Recognition of an EthD domain protein by a minibinder

The target is an EthD domain-containing protein from Pseudomonadota, and the chain used here may be just one domain of it. Its binding site is made of several loops and a few strand residues, mixing nonpolar side chains with charged groups and exposed backbone. The binder is a 69-residue miniprotein. All structures and changes in binding described here are computational predictions rather than observations.

Target sequence: MGALKVVSFLKRRPDLDLPAFSEYWRSVHKAHAMKLVEAGFIRGYIQNHPLGAGLDGLATIADGSPELWIDSADCLQRLVQSPEYLEGAGPDEANFSAPPVIACVAEERVLRDGEAPAGAIKLMLAVRRHPQLEMAEFRERWLAGESALLPQRCLRLTRHAALDDDAPIHGTEFSWWPDLETLRQAWQGRDPAAAEMLVARHSLAGLLALEEVVVAPPAQHCEPTSLLPEPVQTES

Starting binder sequence: MKITNPEGVEVEVLEKTDDSLFVRFTDGDETFDAVLENYGDAYKHGNYYLFLYYDEDRDKSYWLYIEKD

Backbone model:
Amino acid sequence: MGALKVVSFLKRRPDLDLPAFSEYWRSVHKAHAMKLVEAGFIRGYIQNHPLGAGLDGLATIADGSPELWIDSADCLQRLVQSPEYLEGAGPDEANFSAPPVIACVAEERVLRDGEAPAGAIKLMLAVRRHPQLEMAEFRERWLAGESALLPQRCLRLTRHAALDDDAPIHGTEFSWWPDLETLRQAWQGRDPAAAEMLVARHSLAGLLALEEVVVAPPAQHCEPTSLLPEPVQTES
Amino acid sequence: MKITNPEGVEVEVLEKTDDSLFVRFTDGDETFDAVLENYGDAYKHGNYYLFLYYDEDRDKSYWLYIEKD
């Protein structure tokens, strides 16, 4: 089993604009989350803040997405029962986000291990498995990088598969792009049917984000795959 | 019954039957009506149904949080 990660998606409170949502999350809520890190529950922590832009035809799943690296699903259970969560990060969610929080525990695979510069655009895509596939078969094929959702000219690419079929989202794919124009051209050139045998029809939703690394995630082994094209060359 | 989404699209429930919601979307300057059929079969998450509605006329999907009760 690879490294475990909680991938979550947050809606902002309807009375907040995107900058206010990000400011509270980046400052006040982060302080609560750091108590969980200090207590040893979390090995890595990334905040993905909304870019405020979209892609034609892509439903927006959320306003922001935290990523938390954990040692086990049991560790997550202890986290949510801890005083640091129950008296801190948990109640604080209502101060900037609206329920529900969509979350799943997922296995991560790094499919392209490139560096993304500061300011790179992160596309966070979410899918549900094709209903004719068992979850174990979906997980294996998805994590292997089968059926690319975009022309794969991104700087970095990761995929994540939920451990539980009951999860609201079965797979996610994160890709990093040098700028929005490059991403939009790749999106326009995609084959919308490329993953139709792996992913449920019309299950694709996502978020464009700017990544902020709060606690560097644990190092991971990356296996090269012949299915991935070369990354897009960034220009200054 | 309340429906929200992250894109700020307003979705008003006009009529509810046993298994469907007749709704009105206000998406920017566009207003249109739709039927969310079998919304109770959507993925259940706490006190919400998570319903991904595909509108063929606009070739667009909307991620909807439909609050139960």
């Amino acid at each position: 089993m690879g490294a475990l990660k909680v991938v979550s998606f947050l809606k902002r409170r309807p009375d907040l604009d995107l900058p206010a949502f990000s400011e509270y999350w980046r400052s006040v809520h982060k302080a609560h989350a750091m108590k969980l890190v200090e207590a040893g529950f979390i090995r890595g922590y990334i905040q993905n803040h909304p870019l405020g832009a979209g892609l034609d035809g892509l439903a927006t799943i959320a306003d922001g997405s935290p990523e938390l690296w954990i040692d086990s699903a049991d560790c997550l259970q202890r986290l949510v029962q801890s005083p640091e969560y129950l008296e801190g990060a948990g109640p604080d969610e209502a101060n900037f986000s609206a329920p529900p929080v969509i979350a799943c525990v997922a296995e991560e695979r790094v499919l392209r291990d490139g560096e993304a510069p500061a300011g790179a655009i992160k596309l966070m895509l979410a899918v549900r498995r094709h209903p004719q596939l068992e979850m174990a078969e979906f997980r294996e094929r998805w994590l292997a990088g089968e059926s690319a959702l975009l022309p794969q000219r991104c700087l970095r690419l990761t995929r994540h598969a939920a451990l539980d079929d009951d999860a609201p989202i079965h797979g996610t794919e994160f890709s990093w792009w040098p700028d929005l124009e490059t991403l939009r051209q790749a999106w326009q050139g995609r084959d919308p049917a490329a993953a139709e045998m792996l992913v449920a029809r019309h299950s694709l939703a996502g978020l464009l984000a700017l990544e902020e690394v709060v606690v560097a995630p644990p190092a991971q082994h990356c296996e090269p795959t012949s299915l991935l094209p070369e990354p897009v060359q960034t220009e200054s | 019954m309340k429906i929200t989404n992250p894109e700020g699209v307003e979705v008003e429930v006009l009529e509810k039957t046993d298994d469907s919601l007749f709704v009105r979307f206000t998406d920017g300057d566009e207003t249109f009506d739709a039927v969310l059929e079998n919304y109770g079969d959507a993925y259940k998450h706490g006190n919400y149904y998570l319903f991904l509605y595909y509108d063929e006329d606009r070739d667009k999907s909307y991620w909807l949080y439909i609050e139960k009760d």

The starting binder lays two strands and nearby loops against the site. Each step edits the parent sequence, meaning the best design so far, and is compared with it.

The first step pairs V11I and D27K, at binder strand positions that have no steady contact with the target. Together they are predicted to weaken binding greatly, and no reliable bound structure emerges. Interface contacts do not explain this. The extra bulk or the reversed charge may disturb the binder's own fold. The parent sequence is kept.

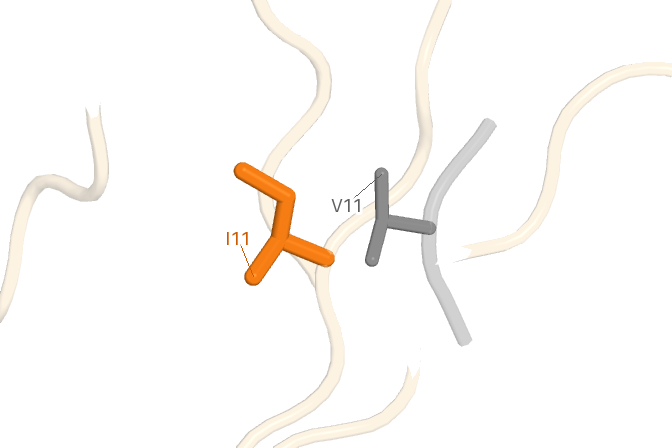
The V11I edit, with no target residue near enough to draw; in close-ups the old side chain is gray, the new one orange and target residues blue. In every panel, a dashed line is a polar contact in that particular model; some don't hold up in repeat predictions, and the text doesn't count them.

The next step combines Y43F and S61R. The binder's loop residue Y43 lies against target D166, A167 and P168 and hydrogen-bonds to the D166 backbone, while its strand residue S61 only grazes target G57, A59 and H202. These edits within the binding region strongly disfavor predicted binding, leaving the binder's placement uncertain. Phenylalanine lacks the bonding hydroxyl and arginine may be too large for the serine's space, but the two effects cannot be separated. Neither edit is retained.

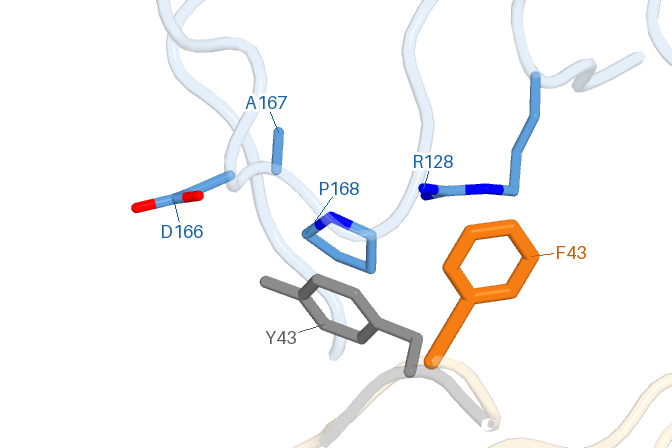
Y43F, laid onto the parent's pose, with target R128, D166, A167 and P168.

P6V changes a binder loop proline that rests on target K11, T60, I61 and A62. When it is introduced, the computed verdict is a large improvement. Valine keeps K11, T60 and A62 and touches target D63 in place of I61. Elsewhere, binder S61 gains a backbone-to-backbone hydrogen bond with target G57. Removing the proline ring probably frees the loop and lets the binder seat itself better. P6V enters the parent sequence.

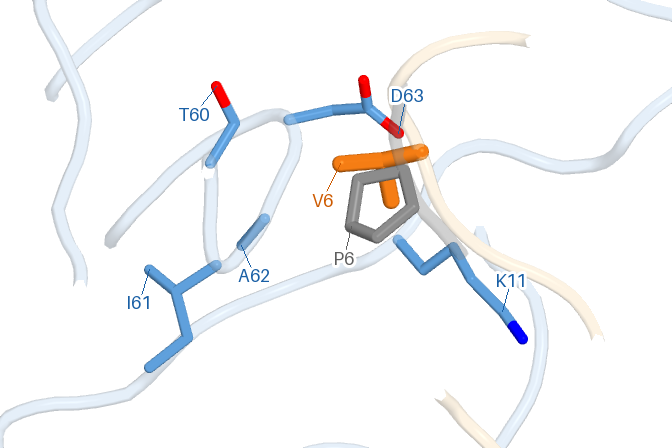
P6V with target K11, T60, I61, A62 and D63.

E7D and Y48F follow together. Binder E7, in the same loop, touches target T60 and hydrogen-bonds to its backbone, and the strand residue Y48 covers target P99 and P100. The pair is predicted to strengthen binding. D7 bonds to both the backbone and the side chain of T60, and F48 stays on the prolines, although binder T4 loses a hydrogen bond to target K11. The shorter acid may hold its carboxylate better against the threonine, but this step alone cannot assign the credit. Both edits are carried forward.

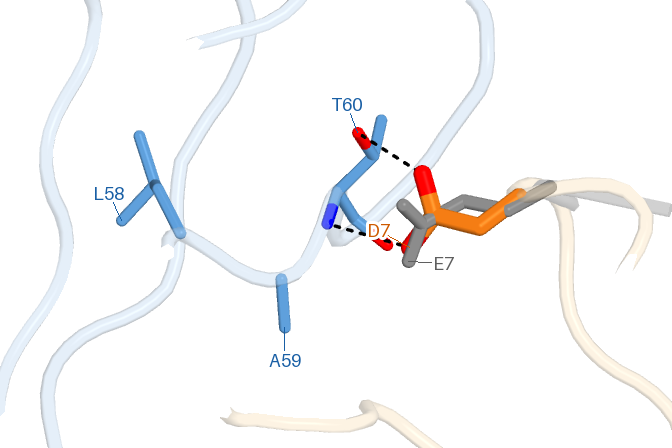
E7D with target L58, A59 and T60.

F48L and L52I alter one binder strand, where F48 covers target P99 and P100 and L52 touches target S203. These edits within the binding region strongly disfavor modelled binding. I52 still meets S203 and the binder's T4 bond returns, but L48 reaches only P100. A flat ring probably spans two prolines better than leucine does, though the different branching of isoleucine could also contribute. The parent sequence stands.

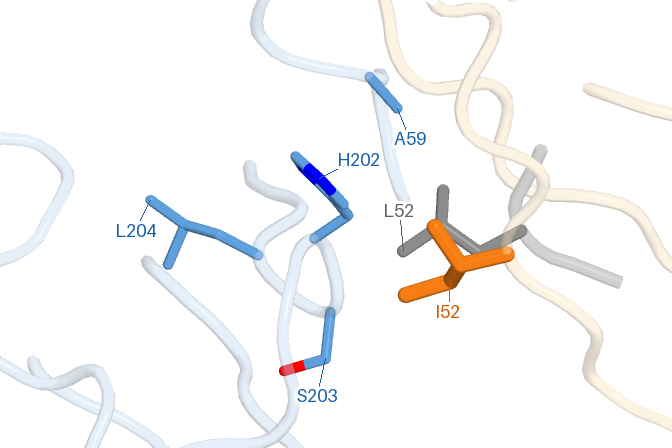
L52I with target A59, H202, S203 and L204.

Next come V6L and Y65W. Binder V6 touches target K11, T60, A62 and D63. The strand residue Y65 sits among target K11, P100 and I102 and hydrogen-bonds to the backbone of target I61. With both edits introduced, the predicted verdict is impairment. L6 keeps the valine's partners, whereas W65 loses I102 and the hydrogen bond. This points to a poor fit for the larger ring without clearing the leucine, and both are dropped.

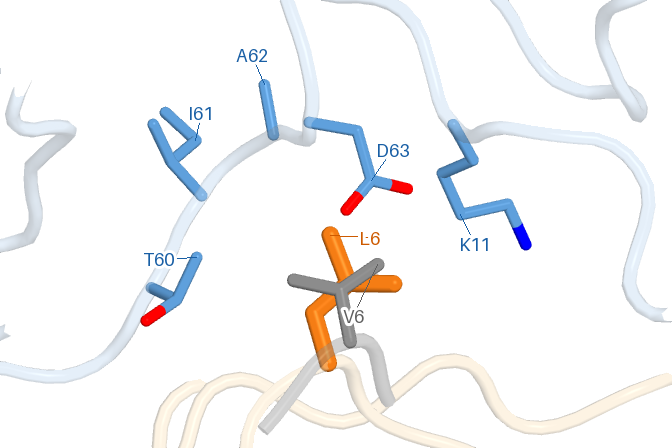
V6L with target K11, T60, I61, A62 and D63.

Y65F removes only the hydroxyl through which that tyrosine bonds to target I61. It is predicted to weaken binding. The ring still meets target K11, P100 and I102, and binder T4 regains its bond to K11, but the link to I61 is gone. The hydroxyl therefore seems to matter in its own right, presumably by satisfying a backbone group that the binder covers. Tyrosine stays.

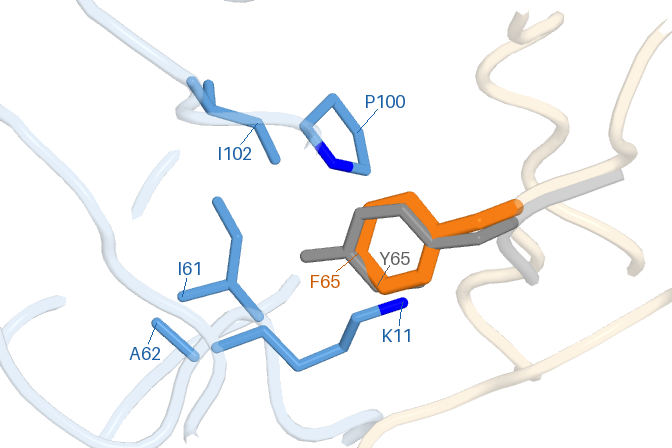
Y65F with target K11, I61, A62, P100 and I102.

S61L changes the binder serine whose backbone now pairs with target G57. This edit within the binding region strongly disfavors computed binding, and no dependable complex is found. Leucine could in principle make the same backbone bond, so its bulk is the likelier problem. The earlier result with arginine is consistent with a position that has little room. Serine is kept.

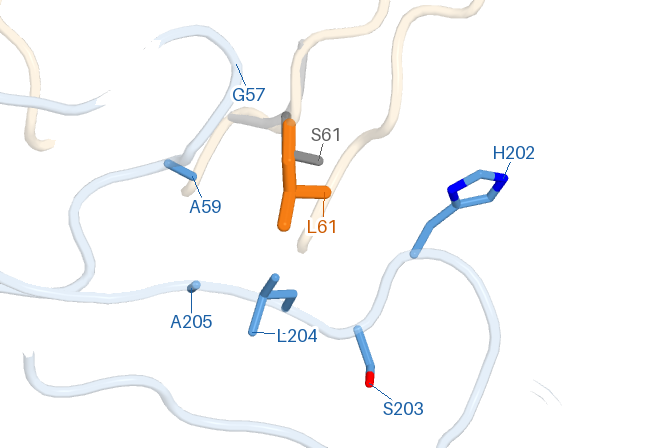
S61L, laid onto the parent's pose, with target G57, A59, H202, S203, L204 and A205.

V6P puts proline back in place of the binder valine that touches target K11, T60, A62 and D63. Once it is introduced, the predicted verdict is a large impairment. Proline again trades D63 for target I61, and binder K60 and S61 both lose contact with target G57. The S61 backbone bond thus comes and goes with valine, supporting the idea that this loop influences how a distant strand sits. Valine remains.

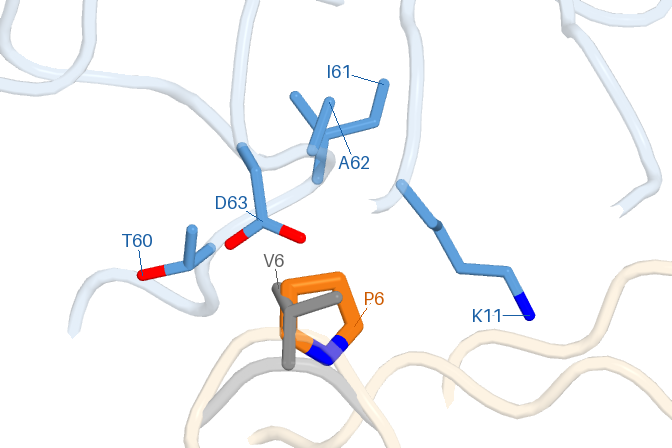
V6P with target K11, T60, I61, A62 and D63.

Y65N puts a small amide in place of the binder ring that lies among target K11, P100 and I102 and bonds to I61. It is expected to weaken binding. Asparagine touches only P100, and the contacts gained by binder T4 with K11 and binder L50 with P100 do not compensate. Although it can form hydrogen bonds, asparagine is probably too short to reach I61 or fill the space. The edit is dropped.

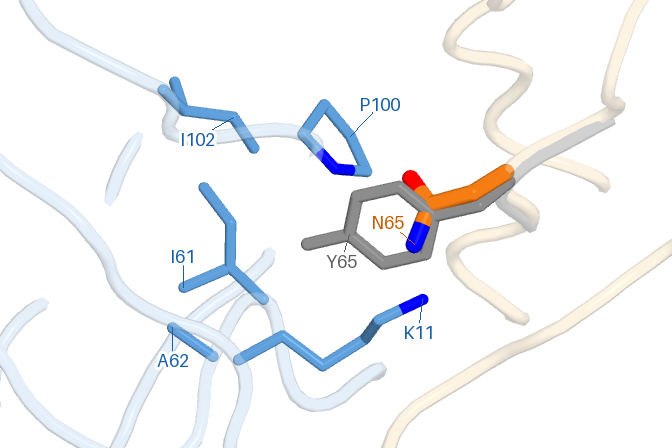
Y65N with target K11, I61, A62, P100 and I102.

H45I changes a binder loop histidine that touches target P100 and hydrogen-bonds to the backbone of target V101. This edit within the binding region favors predicted binding. Isoleucine gives up the hydrogen bond but contacts target P100, I102 and P168. All three are nonpolar, so covering them with a hydrocarbon side chain is apparently worth more than the polar link. H45I joins the parent sequence.

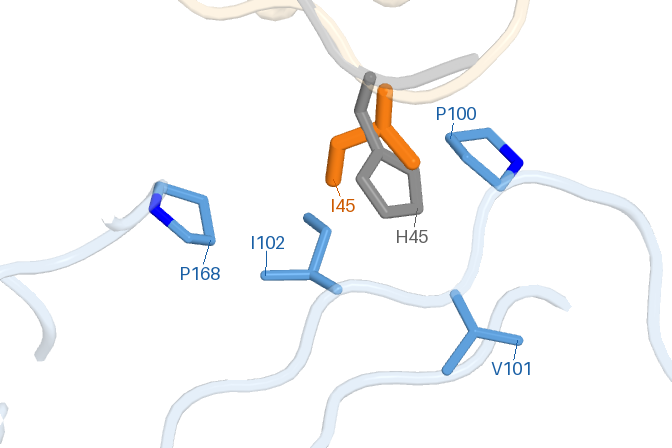
H45I with target P100, V101, I102 and P168.

Y54D replaces a binder strand tyrosine that leans on target H202. When it is introduced, the computed verdict is a large impairment, with no trustworthy docking arrangement. Aspartate cannot offer the histidine a broad ring face, and it is also poorly suited to strands, so both contact and fold may suffer. The parent sequence is unchanged.

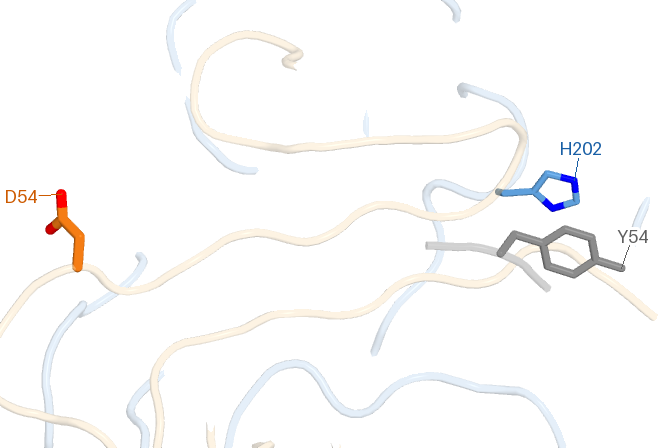
Y54D, laid onto the parent's pose, with target H202.

W63P replaces the binder strand tryptophan that spans target I61, I102 and A205. It is predicted to weaken binding severely, and the complex is no longer well defined. Proline removes a large nonpolar surface along with the backbone NH used in strand pairing, and either loss could be responsible. Tryptophan is retained.

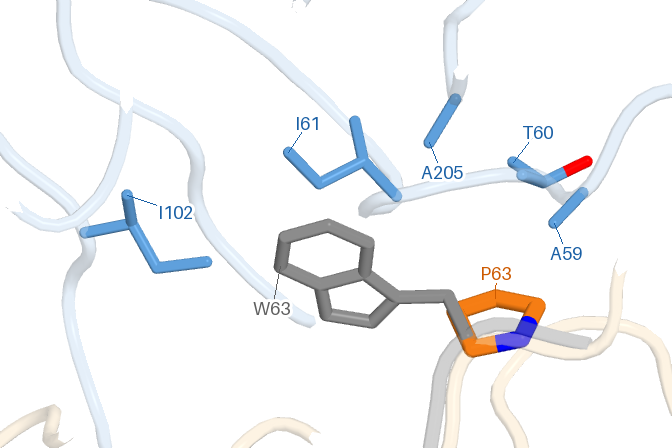
W63P, laid onto the parent's pose, with target A59, T60, I61, I102 and A205.

Y65L offers an aliphatic side chain where the binder's tyrosine meets target K11, P100, I102 and the I61 backbone. This edit within the binding region strongly disfavors modelled binding. Leucine keeps only K11 and P100. Binder W63 picks up target A59, but binder V6 loses target D63, and binder I45 loses target I102 and P168. The tyrosine may therefore help position its neighbours as well as make its own contacts. It stays in place.

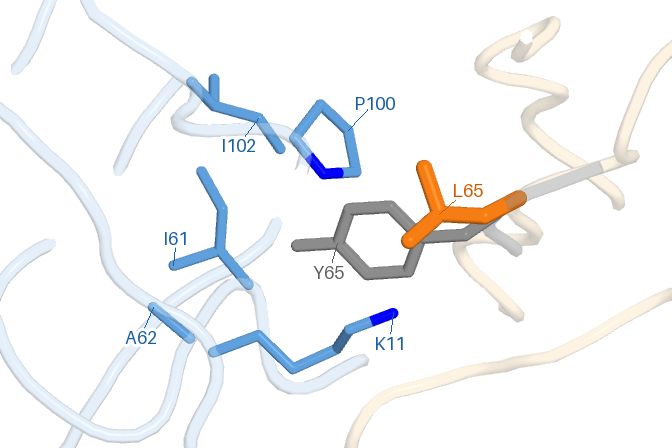
Y65L with target K11, I61, A62, P100 and I102.

D7Y is then combined with Y65L, replacing the binder's hydrogen-bonding partners for target T60 and I61. With both introduced, the predicted verdict is a large impairment, and no convincing bound structure remains. Y65L alone still gives a defined complex, which suggests that losing the compact carboxylate, or adding a bulky ring there, does further harm. Neither edit is kept.

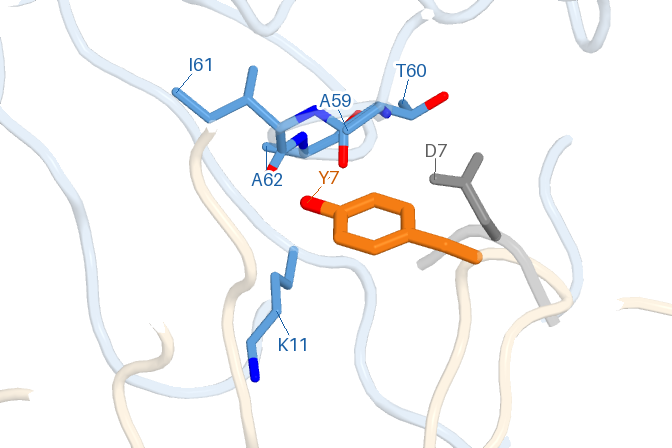
D7Y, laid onto the parent's pose, with target K11, A59, T60, I61 and A62.

F48Y restores the hydroxyl on the binder ring covering target P99 and P100. It leaves predicted binding about the same. Tyrosine touches the same prolines, so the ring appears to be what counts. This also suggests that E7D supplied the gain when it was paired with Y48F, although the parent sequence has changed since then. F48 is retained.

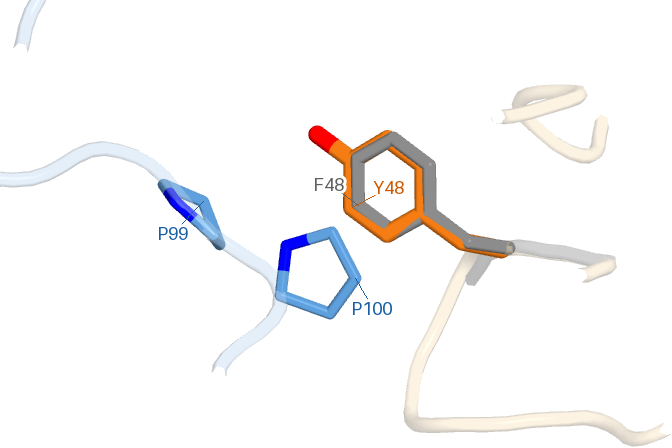
F48Y with target P99 and P100.

D7L and I45R change the binder aspartate bonded to target T60 and the isoleucine lying on target P100, I102 and P168. These edits within the binding region strongly disfavor predicted binding, and the binder cannot be placed with confidence. Leucine's side chain cannot hydrogen-bond to threonine, and arginine brings charge to a nonpolar patch. Either mismatch might be enough, and both edits are discarded.

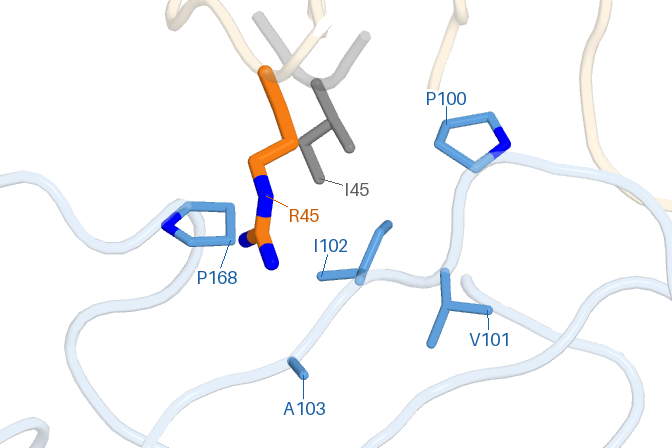
I45R with target P100, V101, I102, A103 and P168.

The best design overall carries P6V, E7D, H45I and Y48F. It is predicted to bind far better than the starting binder, with a confidently modelled interface.

Final binder sequence: MKITNVDGVEVEVLEKTDDSLFVRFTDGDETFDAVLENYGDAYKIGNFYLFLYYDEDRDKSYWLYIEKD

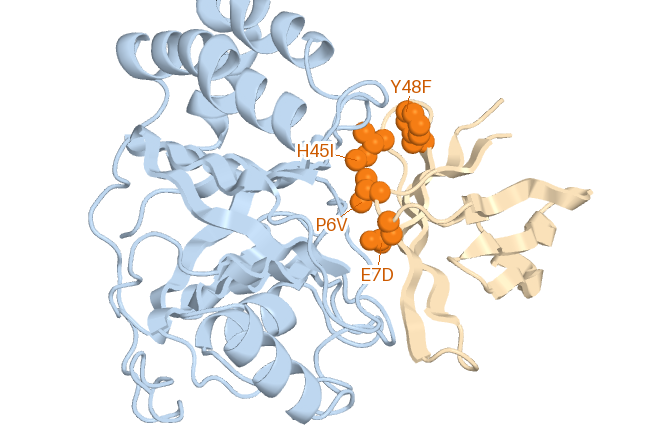
The final complex, with the target pale blue, the binder pale orange and side chains that differ from the start shown as orange spheres.

The predictions favor a binder that covers the target's nonpolar surface while hydrogen-bonding to the loop around target T60. On the nonpolar side, they favor isoleucine at binder position 45 against target P100, I102 and P168, phenylalanine or tyrosine at 48 over target P99 and P100, and tryptophan at 63 across target I61, I102 and A205. Tyrosine at 65 serves both needs, packing with its ring and bonding to the target I61 backbone with its hydroxyl.

Along the target loop, the predictions favor valine at binder position 6, aspartate at 7 for target T60, and a small residue such as serine at 61 beside target G57. Binder Y54 on target H202 is worth keeping. Binder Y43 near target D166 and the salt bridge from binder E56 to target R201 also belong to the modelled interface, though neither is tested alone. The changes to avoid are proline at binder position 6 or 63, bulk at 61, aspartate at 54, and smaller or hydroxyl-free replacements for Y65.